Student: The target is a ribosomal protein eL8/eL30/eS12/Gadd45 domain-containing protein from a Tissierellia bacterium.

Its sequence: MDKALTLLGFARKAGNIVSGTEALQDALMKKQIHFLYIAHDCSQASLRQLLRQATNIPMTMHYSRDELAQATGMRPRNAYGVTNRKMALAMAQEMEQGGKSVGKNTSL

The starting antibody Fv, numbered sequentially along each chain: VH: EVKLVESGGGLVQPGGSLKLSCATSGFTVNDHWMYWVRQNSEKRLEWVAFIAKKTDVKFYADIVKGRFTISRDNAKNTLYLQMSRLKSEDTAMYYCTRGVEMPISPDSDVLVMADWGQGTLVTVSA VL: DIQMTQTTSSLSASLGDRVTISCRASQDVRKSLNWYQQKPDGTVKLLIFYANRLQSGVPSRFSGSGSGTDYSLTISNLEQEDIATYFCQQDLMIPYTFGGGTKLEIL

Backbone model:
Amino acid sequence: MDKALTLLGFARKAGNIVSGTEALQDALMKKQIHFLYIAHDCSQASLRQLLRQATNIPMTMHYSRDELAQATGMRPRNAYGVTNRKMALAMAQEMEQGGKSVGKNTSL
Amino acid sequence: EVKLVESGGGLVQPGGSLKLSCATSGFTVNDHWMYWVRQNSEKRLEWVAFIAKKTDVKFYADIVKGRFTISRDNAKNTLYLQMSRLKSEDTAMYYCTRGVEMPISPDSDVLVMADWGQGTLVTVSA
Amino acid sequence: DIQMTQTTSSLSASLGDRVTISCRASQDVRKSLNWYQQKPDGTVKLLIFYANRLQSGVPSRFSGSGSGTDYSLTISNLEQEDIATYFCQQDLMIPYTFGGGTKLEIL
């Protein structure tokens, strides 16, 4: 099993996930999100909106909406934000060790 | 004037590697979504990869995942495609494209592959 | 993934004619549909975006229409320079996909 997806499932069980457009927007503004899973099959408009708000947050687009929904047991969503810093660091490490890309939106 | 010029194509054996470049001018490469699109011998166009503006967020077509890497060098205003473990089905003309955000209403825009380079040919042959 | 189909691969017409090229998506693309022109030398140019929006610098004899799964490109008053292959492409969601192209020849 994919370890980064397993870590997302653990984050869900520990209550360390935010999803849904308004809830995720609020958490991003409050700087509570430390890693972001974005479904690679979300709409282009949704992706662009998320990237405008997710400054200096590591993120991955490796997984589909269905894969993310299965891993969390949650409703299918375009994105899931991880609120625990230690879990977010572990997720970023797993993505890099697995050769999967991790992006970060940096402000200039 | 917006320009995109691809280079680095050539003849390579299966299993080989090649790095494509897309030199750009007339815009800042980091300010735009950038793409690689390829056209095979049957003239089918196939999206290969993108890199999002201002980030390292990247995505690849399934058939190139793990073998290709898109990147940019902001100092040189250049986009790259590092290709490895090349296969005969990777034979194609490779185009670099610039994504442009186009308004469609006062509150909405779309992201479109608006500007294309001339392409660089990659041939993978035993 | 969203599949894009152009059932007509080749089309012949005369100068001054009006032609329509069709494109069908495997699911609703909500007008996130673009048209590209590829000249015989391989040069690719955006013509239409968001189903019916004319790109800057493109002659007004080009127009786009459609919604849902069915889209078309219309070229009125054909000119010699319109010899090209025309591709539709959806950009609603990743992975982005192209139709197989329609080659236009002028008799």
């Amino acid at each position: 099993m994919d370890k980064a997806l397993t870590l997302l499932g653990f984050a869900r069980k520990a209550g360390n996930i935010v999803s849904g457009t308004e809830a995720l927007q609020d958490a991003l503004m409050k700087k509570q999100i430390h890693f972001l899973y974005i479904a690679h099959d979300c709409s282009q408009a949704s992706l662009r909106q998320l990237l405008r708000q997710a400054t200096n947050i590591p993120m991955t687009m490796h997984y589909s909406r269905d894969e993310l929904a299965q891993a969390t047991g949650m409703r299918p969503r375009n994105a899931y934000g991880v609120t625990n810093r230690k879990m977010a660091l572990a997720m970023a490490q797993e993505m890099e060790q697995g050769g999967k890309s991790v992006g970060k939106n940096t402000s200039l | 004037e917006v320009k995109l010029v691809e280079s680095g194509g050539g003849l390579v054996q299966p299993g080989g590697s090649l790095k494509l470049s897309c030199a750009t001018s007339g815009f800042t490469v980091n300010d735009h979504w950038m793409y690689w699109v390829r056209q095979n011998s049957e003239k089918r166009l196939e999206w290969v990869a993108f890199i999002a503006k201002k980030t390292d967020v990247k995505f690849y077509a399934d058939i190139v995942k793990g073998r290709f890497t898109i990147s940019r060098d902001n100092a040189k205003n250049t986009l790259y495609l590092q290709m490895s473990r090349l296969k005969s089905e990777d034979t194609a003309m490779y185009y670099c494209t610039r994504g442009v955000e186009m308004p469609i209403s006062p509150d909405s825009d779309v992201l479109v592959m608006a500007d294309w380079g001339q392409g660089t040919l990659v041939t993978v042959s035993a | 993934d969203i599949q894009m189909t152009q059932t007509t691969s080749s089309l012949s017409a005369s100068l001054g004619d009006r032609v329509t090229i069709s494109c069908r998506a495997s699911q609703d693309v909500r007008k996130s549909l673009n048209w590209y022109q590829q000249k015989p030398d391989g040069t690719v140019k955006l013509l239409i975006f968001y189903a019916n929006r004319l790109q800057s610098g493109v002659p007004s004899r080009f127009s786009g229409s459609g919604s849902g799964t069915d889209y078309s490109l219309t070229i009125s008053n054909l000119e010699q320079e319109d010899i090209a292959t025309y591709f539709c492409q959806q950009d609603l969601m990743i992975p982005y996909t192209f139709g197989g192209g329609t080659k236009l020849e002028i008799l």

Tutor: All structures and mutation effects here are inferred from a computational model's scoring of the interface, not measured.

Student: What does VH F59I with VL I94Y do?

Tutor: Predicted binding is essentially unchanged, so the starting design remains the incumbent. Both original side chains, in CDR-H2 and CDR-L3, rest against target H40. VH I59 meets target M61 instead, VL Y94 meets target Q44, and VH F50 picks up target L47. The exchanges may simply cancel.

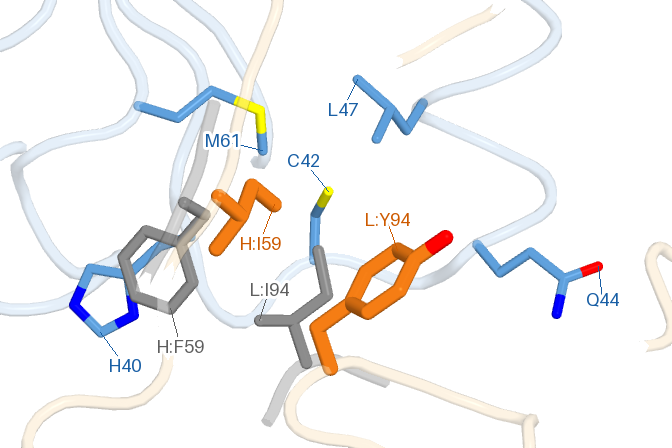
VH F59I and VL I94Y near target H40, Q44 and M61, with old side chains gray, new ones orange and target residues blue. The close-ups each come from a single predicted structure, whose polar contacts are dashed; the text goes by what most predictions agree on, which may be fewer bonds.

Student: And VH D56T/F59W, both in CDR-H2?

Tutor: This mutant is a better predicted binder and becomes the incumbent. Where D56 only grazes the target, T56 hydrogen-bonds to the backbone of target K104. The larger W59 ring keeps target H40 and extends over M61 and H62. Either mutation could be responsible.

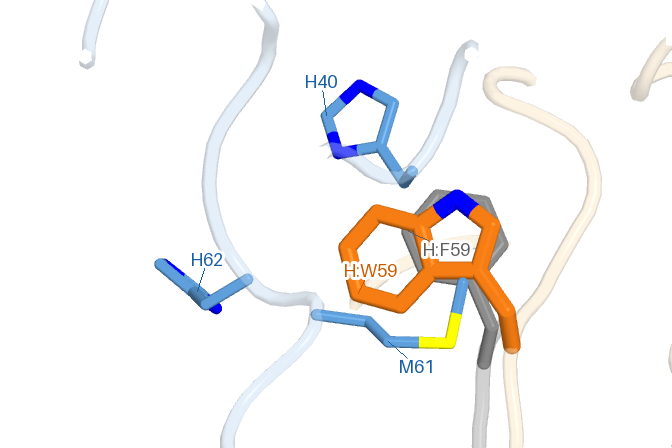
VH F59W beside target H40, M61 and H62.

Student: What about VH F50S/V57T in that same loop?

Tutor: It brings a large predicted loss, with no reliable binding geometry. In the incumbent, F50 lies against target L47 and M61, and V57 against L51, M59, M61 and G103. Small polar side chains probably suit this greasy patch poorly.

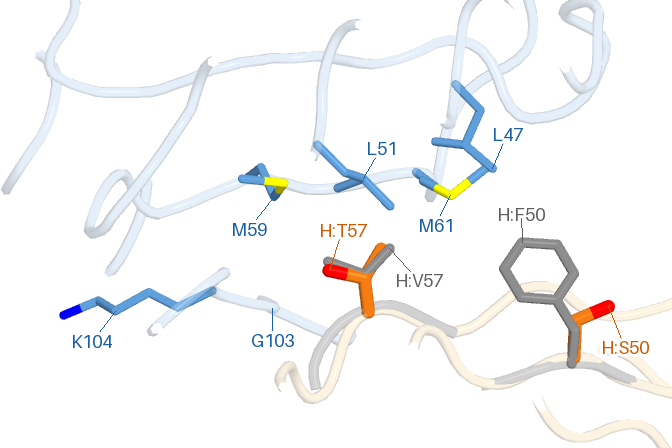
VH F50S/V57T overlaid on the incumbent's pose, near target L47, L51, M59 and M61.

Student: How does VH W59Y/D109Y/L111P with VL Y96T fare?

Tutor: It is inferior by the score. VH Y59 hydrogen-bonds to target H40 but gives up H62. In CDR-H3, neutral Y109 forfeits the salt bridges to target R48 and R52, while P111 keeps R48 but loses Q44. VL T96 also retreats from target Q44, though VL I94 now reaches it. The lost charge pairing is one plausible cause.

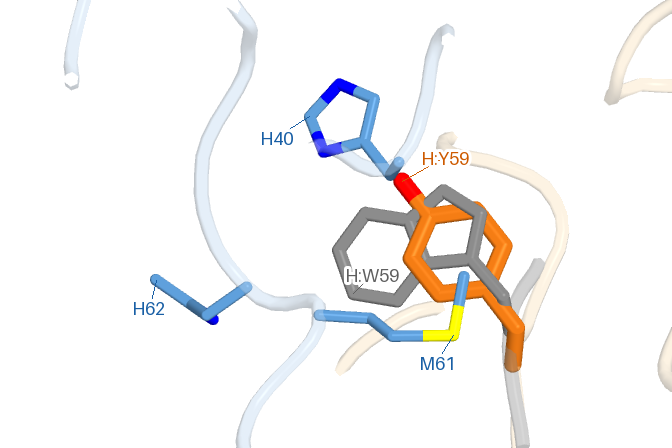
VH W59Y with target H40, M61 and H62.

Student: Suppose we take VH L111I with VL L92K.

Tutor: Predicted binding is much weaker, and the model cannot place the antibody with confidence. VH L111 normally nestles against target Q44 and R48, and VL L92, in CDR-L3, makes a backbone hydrogen bond with Q44. Isoleucine's branching near the backbone might disturb the fit, or lysine's charge might be unwelcome near an arginine-rich helix.

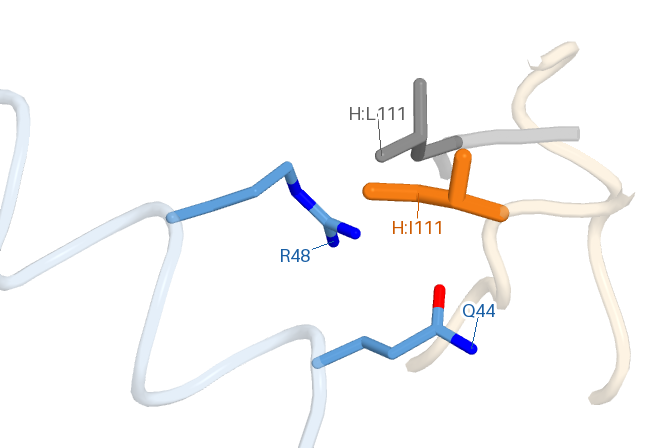
VH L111I next to target Q44 and R48.

Student: What happens with VH E101G and VL D91E?

Tutor: The pair is predicted to diminish binding. VH E101, in CDR-H3, forms salt bridges with target R48 and R52, which glycine cannot do. VL 91 hardly reaches target Q44 with either acid, so the missing VH charge is the likelier explanation.

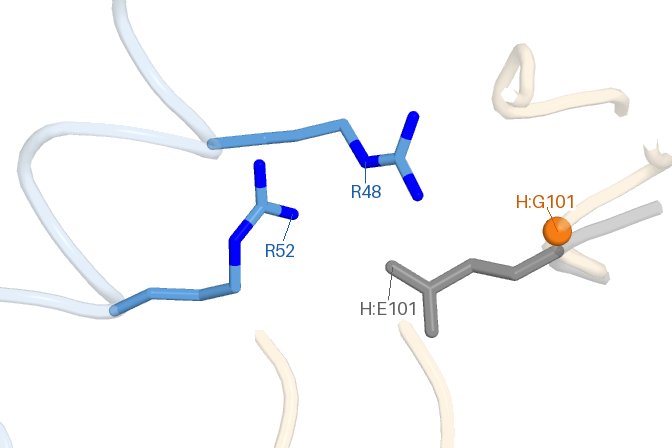
VH E101G facing target R48 and R52.

Student: And VH W33I/V57L?

Tutor: This is a far poorer predicted binder, without a dependable docked structure. W33, in CDR-H1, spans target L47, R48 and L51, a surface isoleucine may be too small to cover. Leucine could also crowd the site V57 occupies. Staying hydrophobic does not seem to be enough.

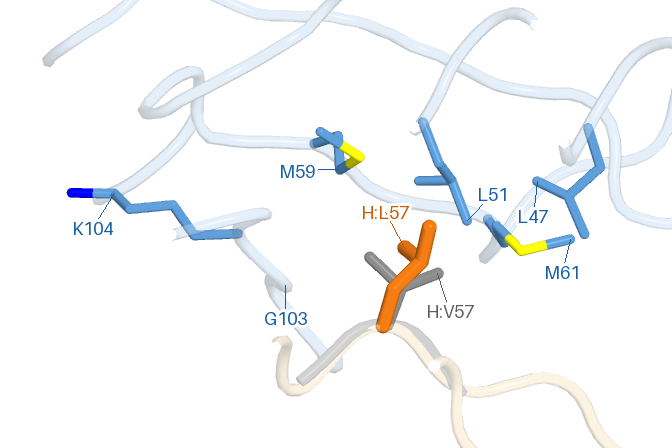
VH V57L superimposed on the incumbent's pose, among target L51, M59, M61 and G103.

Student: How about VH K54G with VL I94T?

Tutor: A predicted gain makes this the new incumbent. Both old side chains only skim the target. VH G54, in CDR-H2, now hydrogen-bonds through its backbone to target T106, perhaps because glycine lets the loop bend closer. VL T94 adds a hydrogen bond to the backbone of target H40. Their contributions cannot be separated.

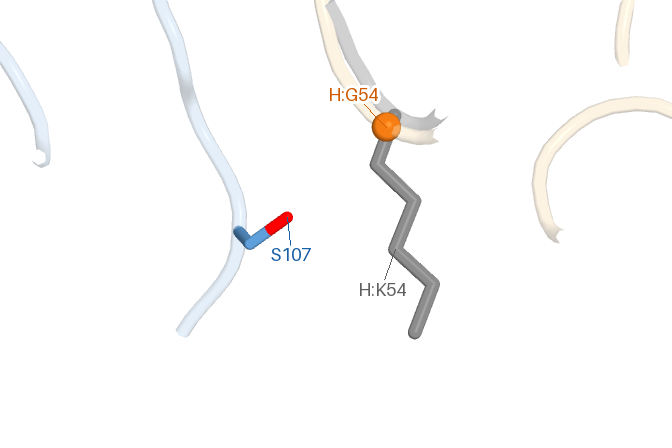
VH K54G near target S107.

Student: What comes of VH F50Y/T56I/D109P with VL L92F?

Tutor: The mutant is markedly inferior by the score. VH Y50 largely loses hold of target L47 and M61. VH I56 touches target G103 and K104 but lacks threonine's hydrogen bonds. VH P109 keeps a backbone bond to target R48 but neither salt bridge. VL F92 adds contact with target S43, apparently too little to compensate.

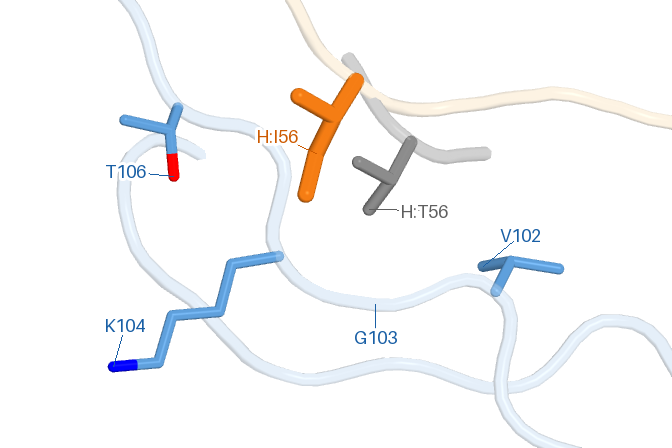
VH T56I alongside target V102, G103, K104 and T106.

Student: And VL D91S/Y96A, both in CDR-L3?

Tutor: They are predicted to boost binding, and both are carried forward. S91 actually loses a hydrogen bond to target Q44, and A96 makes no lasting contact. However, VL M93 now lies against target C42 and S43, and VL T94 trades its bond to target H40 for backbone pairing with C42. Smaller side chains may let the loop settle differently.

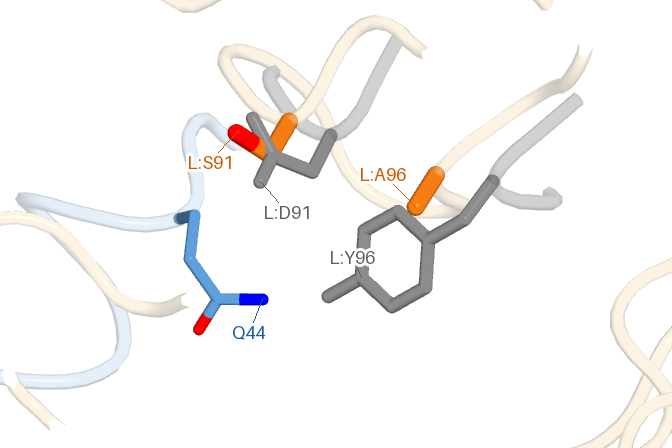
VL D91S/Y96A near target Q44.

Student: What does VH T56D with VL L92D give?

Tutor: Predicted binding is weaker. Yet VH D56 retains the hydrogen bonds to target K104 and adds contact with G103, and VL D92 retains the backbone bond to target Q44. The contacts do not explain the loss.

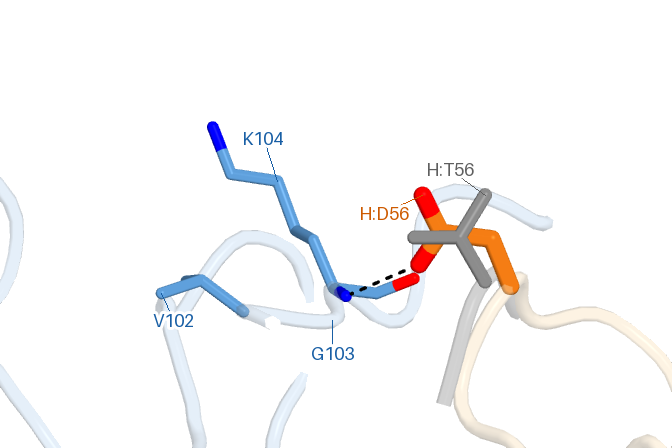
VH T56D beside target V102, G103 and K104.

Student: How does VH G54D/V57F turn out?

Tutor: The predicted loss is large. D54 gives up the bonds to target T106, while F57 keeps valine's partners and adds target N105. Despite some new contacts from VH T55 and W59, VH F50 loses target M61, T56 its backbone pairing with target K104, and W59 its contact with target H40. The added bulk seems to displace CDR-H2.

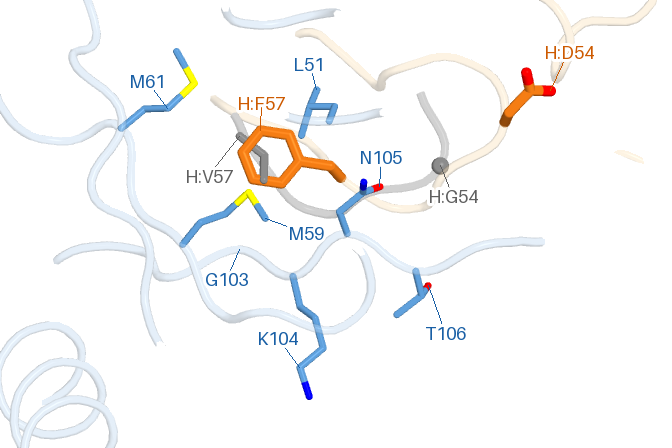
VH G54D/V57F with target L51, M59, M61, N105 and T106.

Student: What about the subtler VH F50L/G54A/V57I/E101D?

Tutor: It is predicted to diminish binding sharply, and no trustworthy pose emerges. Leucine removes the ring against target L47 and M61, alanine stiffens the backbone by T106, isoleucine adds bulk near M59, and aspartate shortens the reach toward R48 and R52. Any of these could matter.

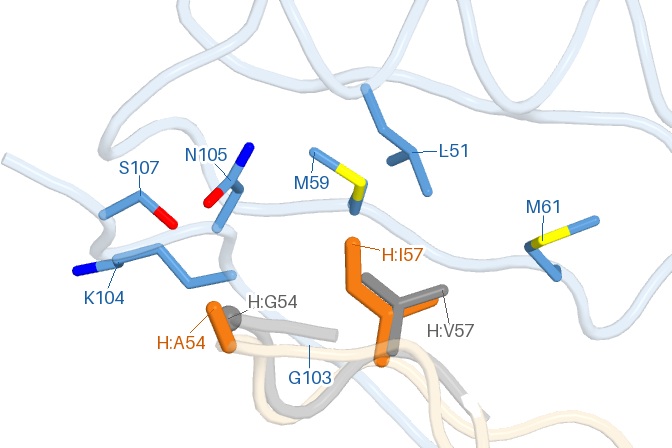
VH G54A/V57I near target L51, M59, M61 and S107.

Student: And VH H32Y/V110T/M113E with VL L92D?

Tutor: It is superior by the score and takes over as incumbent. VH 32, in CDR-H1, and VH 113, in CDR-H3, make no stable target contact before or after. VH 110 still just brushes target R48, and VL D92 keeps the backbone bond to target Q44. Elsewhere, VH W59 gains hydrogen bonds to target H40 but loses H62, and VH V57 reaches target K104. VH G54 loses a bond to target T106, and VH E101 its salt bridge to target R48. The benefit may be indirect. L92D also appears in a poorer mutant, so its own effect is unsettled.

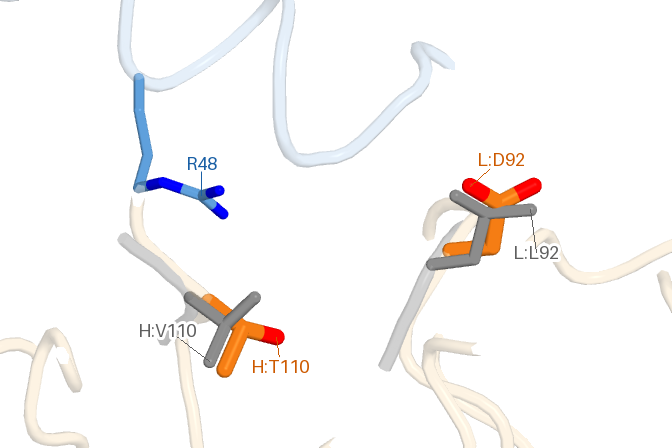
VH V110T and VL L92D, with target R48.

Student: Which design is best overall?

Tutor: This incumbent, with VH H32Y/K54G/D56T/F59W/V110T/M113E and VL D91S/L92D/I94T/Y96A. Its predicted binding is much stronger than the starting design's, and its interface is modelled confidently.

Its sequence: VH: EVKLVESGGGLVQPGGSLKLSCATSGFTVNDYWMYWVRQNSEKRLEWVAFIAKGTTVKWYADIVKGRFTISRDNAKNTLYLQMSRLKSEDTAMYYCTRGVEMPISPDSDTLVEADWGQGTLVTVSA VL: DIQMTQTTSSLSASLGDRVTISCRASQDVRKSLNWYQQKPDGTVKLLIFYANRLQSGVPSRFSGSGSGTDYSLTISNLEQEDIATYFCQQSDMTPATFGGGTKLEIL

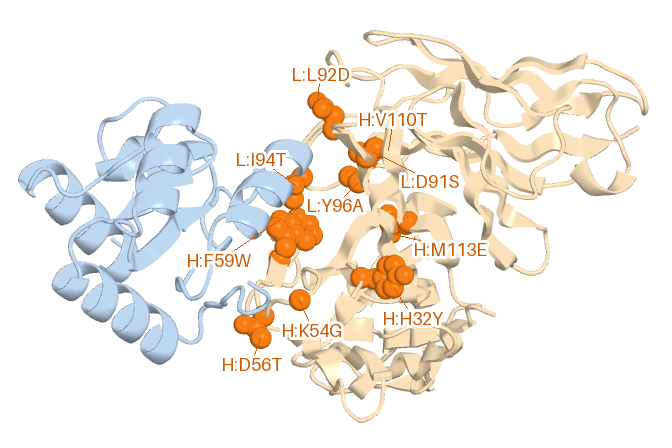
The whole final complex, target pale blue and binder pale orange, with side chains that differ from the start as orange spheres.

Student: So what does this target want from a binder?

Tutor: The predictions favor a closely fitted hydrophobic center: aromatic VH W33 and F50 and compact V57 over target L47, L51, M59 and M61. Beside it, they favor acidic VH E101 and D109 facing target R48 and R52, with VH L111 against R48.

At the edges, they favor broad VH W59 at target H40 and M61, VH T56 bonding to the backbone of target K104, and flexible VH G54. VL 92 to 94 hydrogen-bond with target C42 and Q44, seemingly helped by small residues at VL 91 and 96.

They disfavor removing the CDR-H3 acids, enlarging VH 54, and reshaping VH 33, 50, 57 or 111, even conservatively. Since every mutant combines mutations, these preferences for individual positions remain inferences.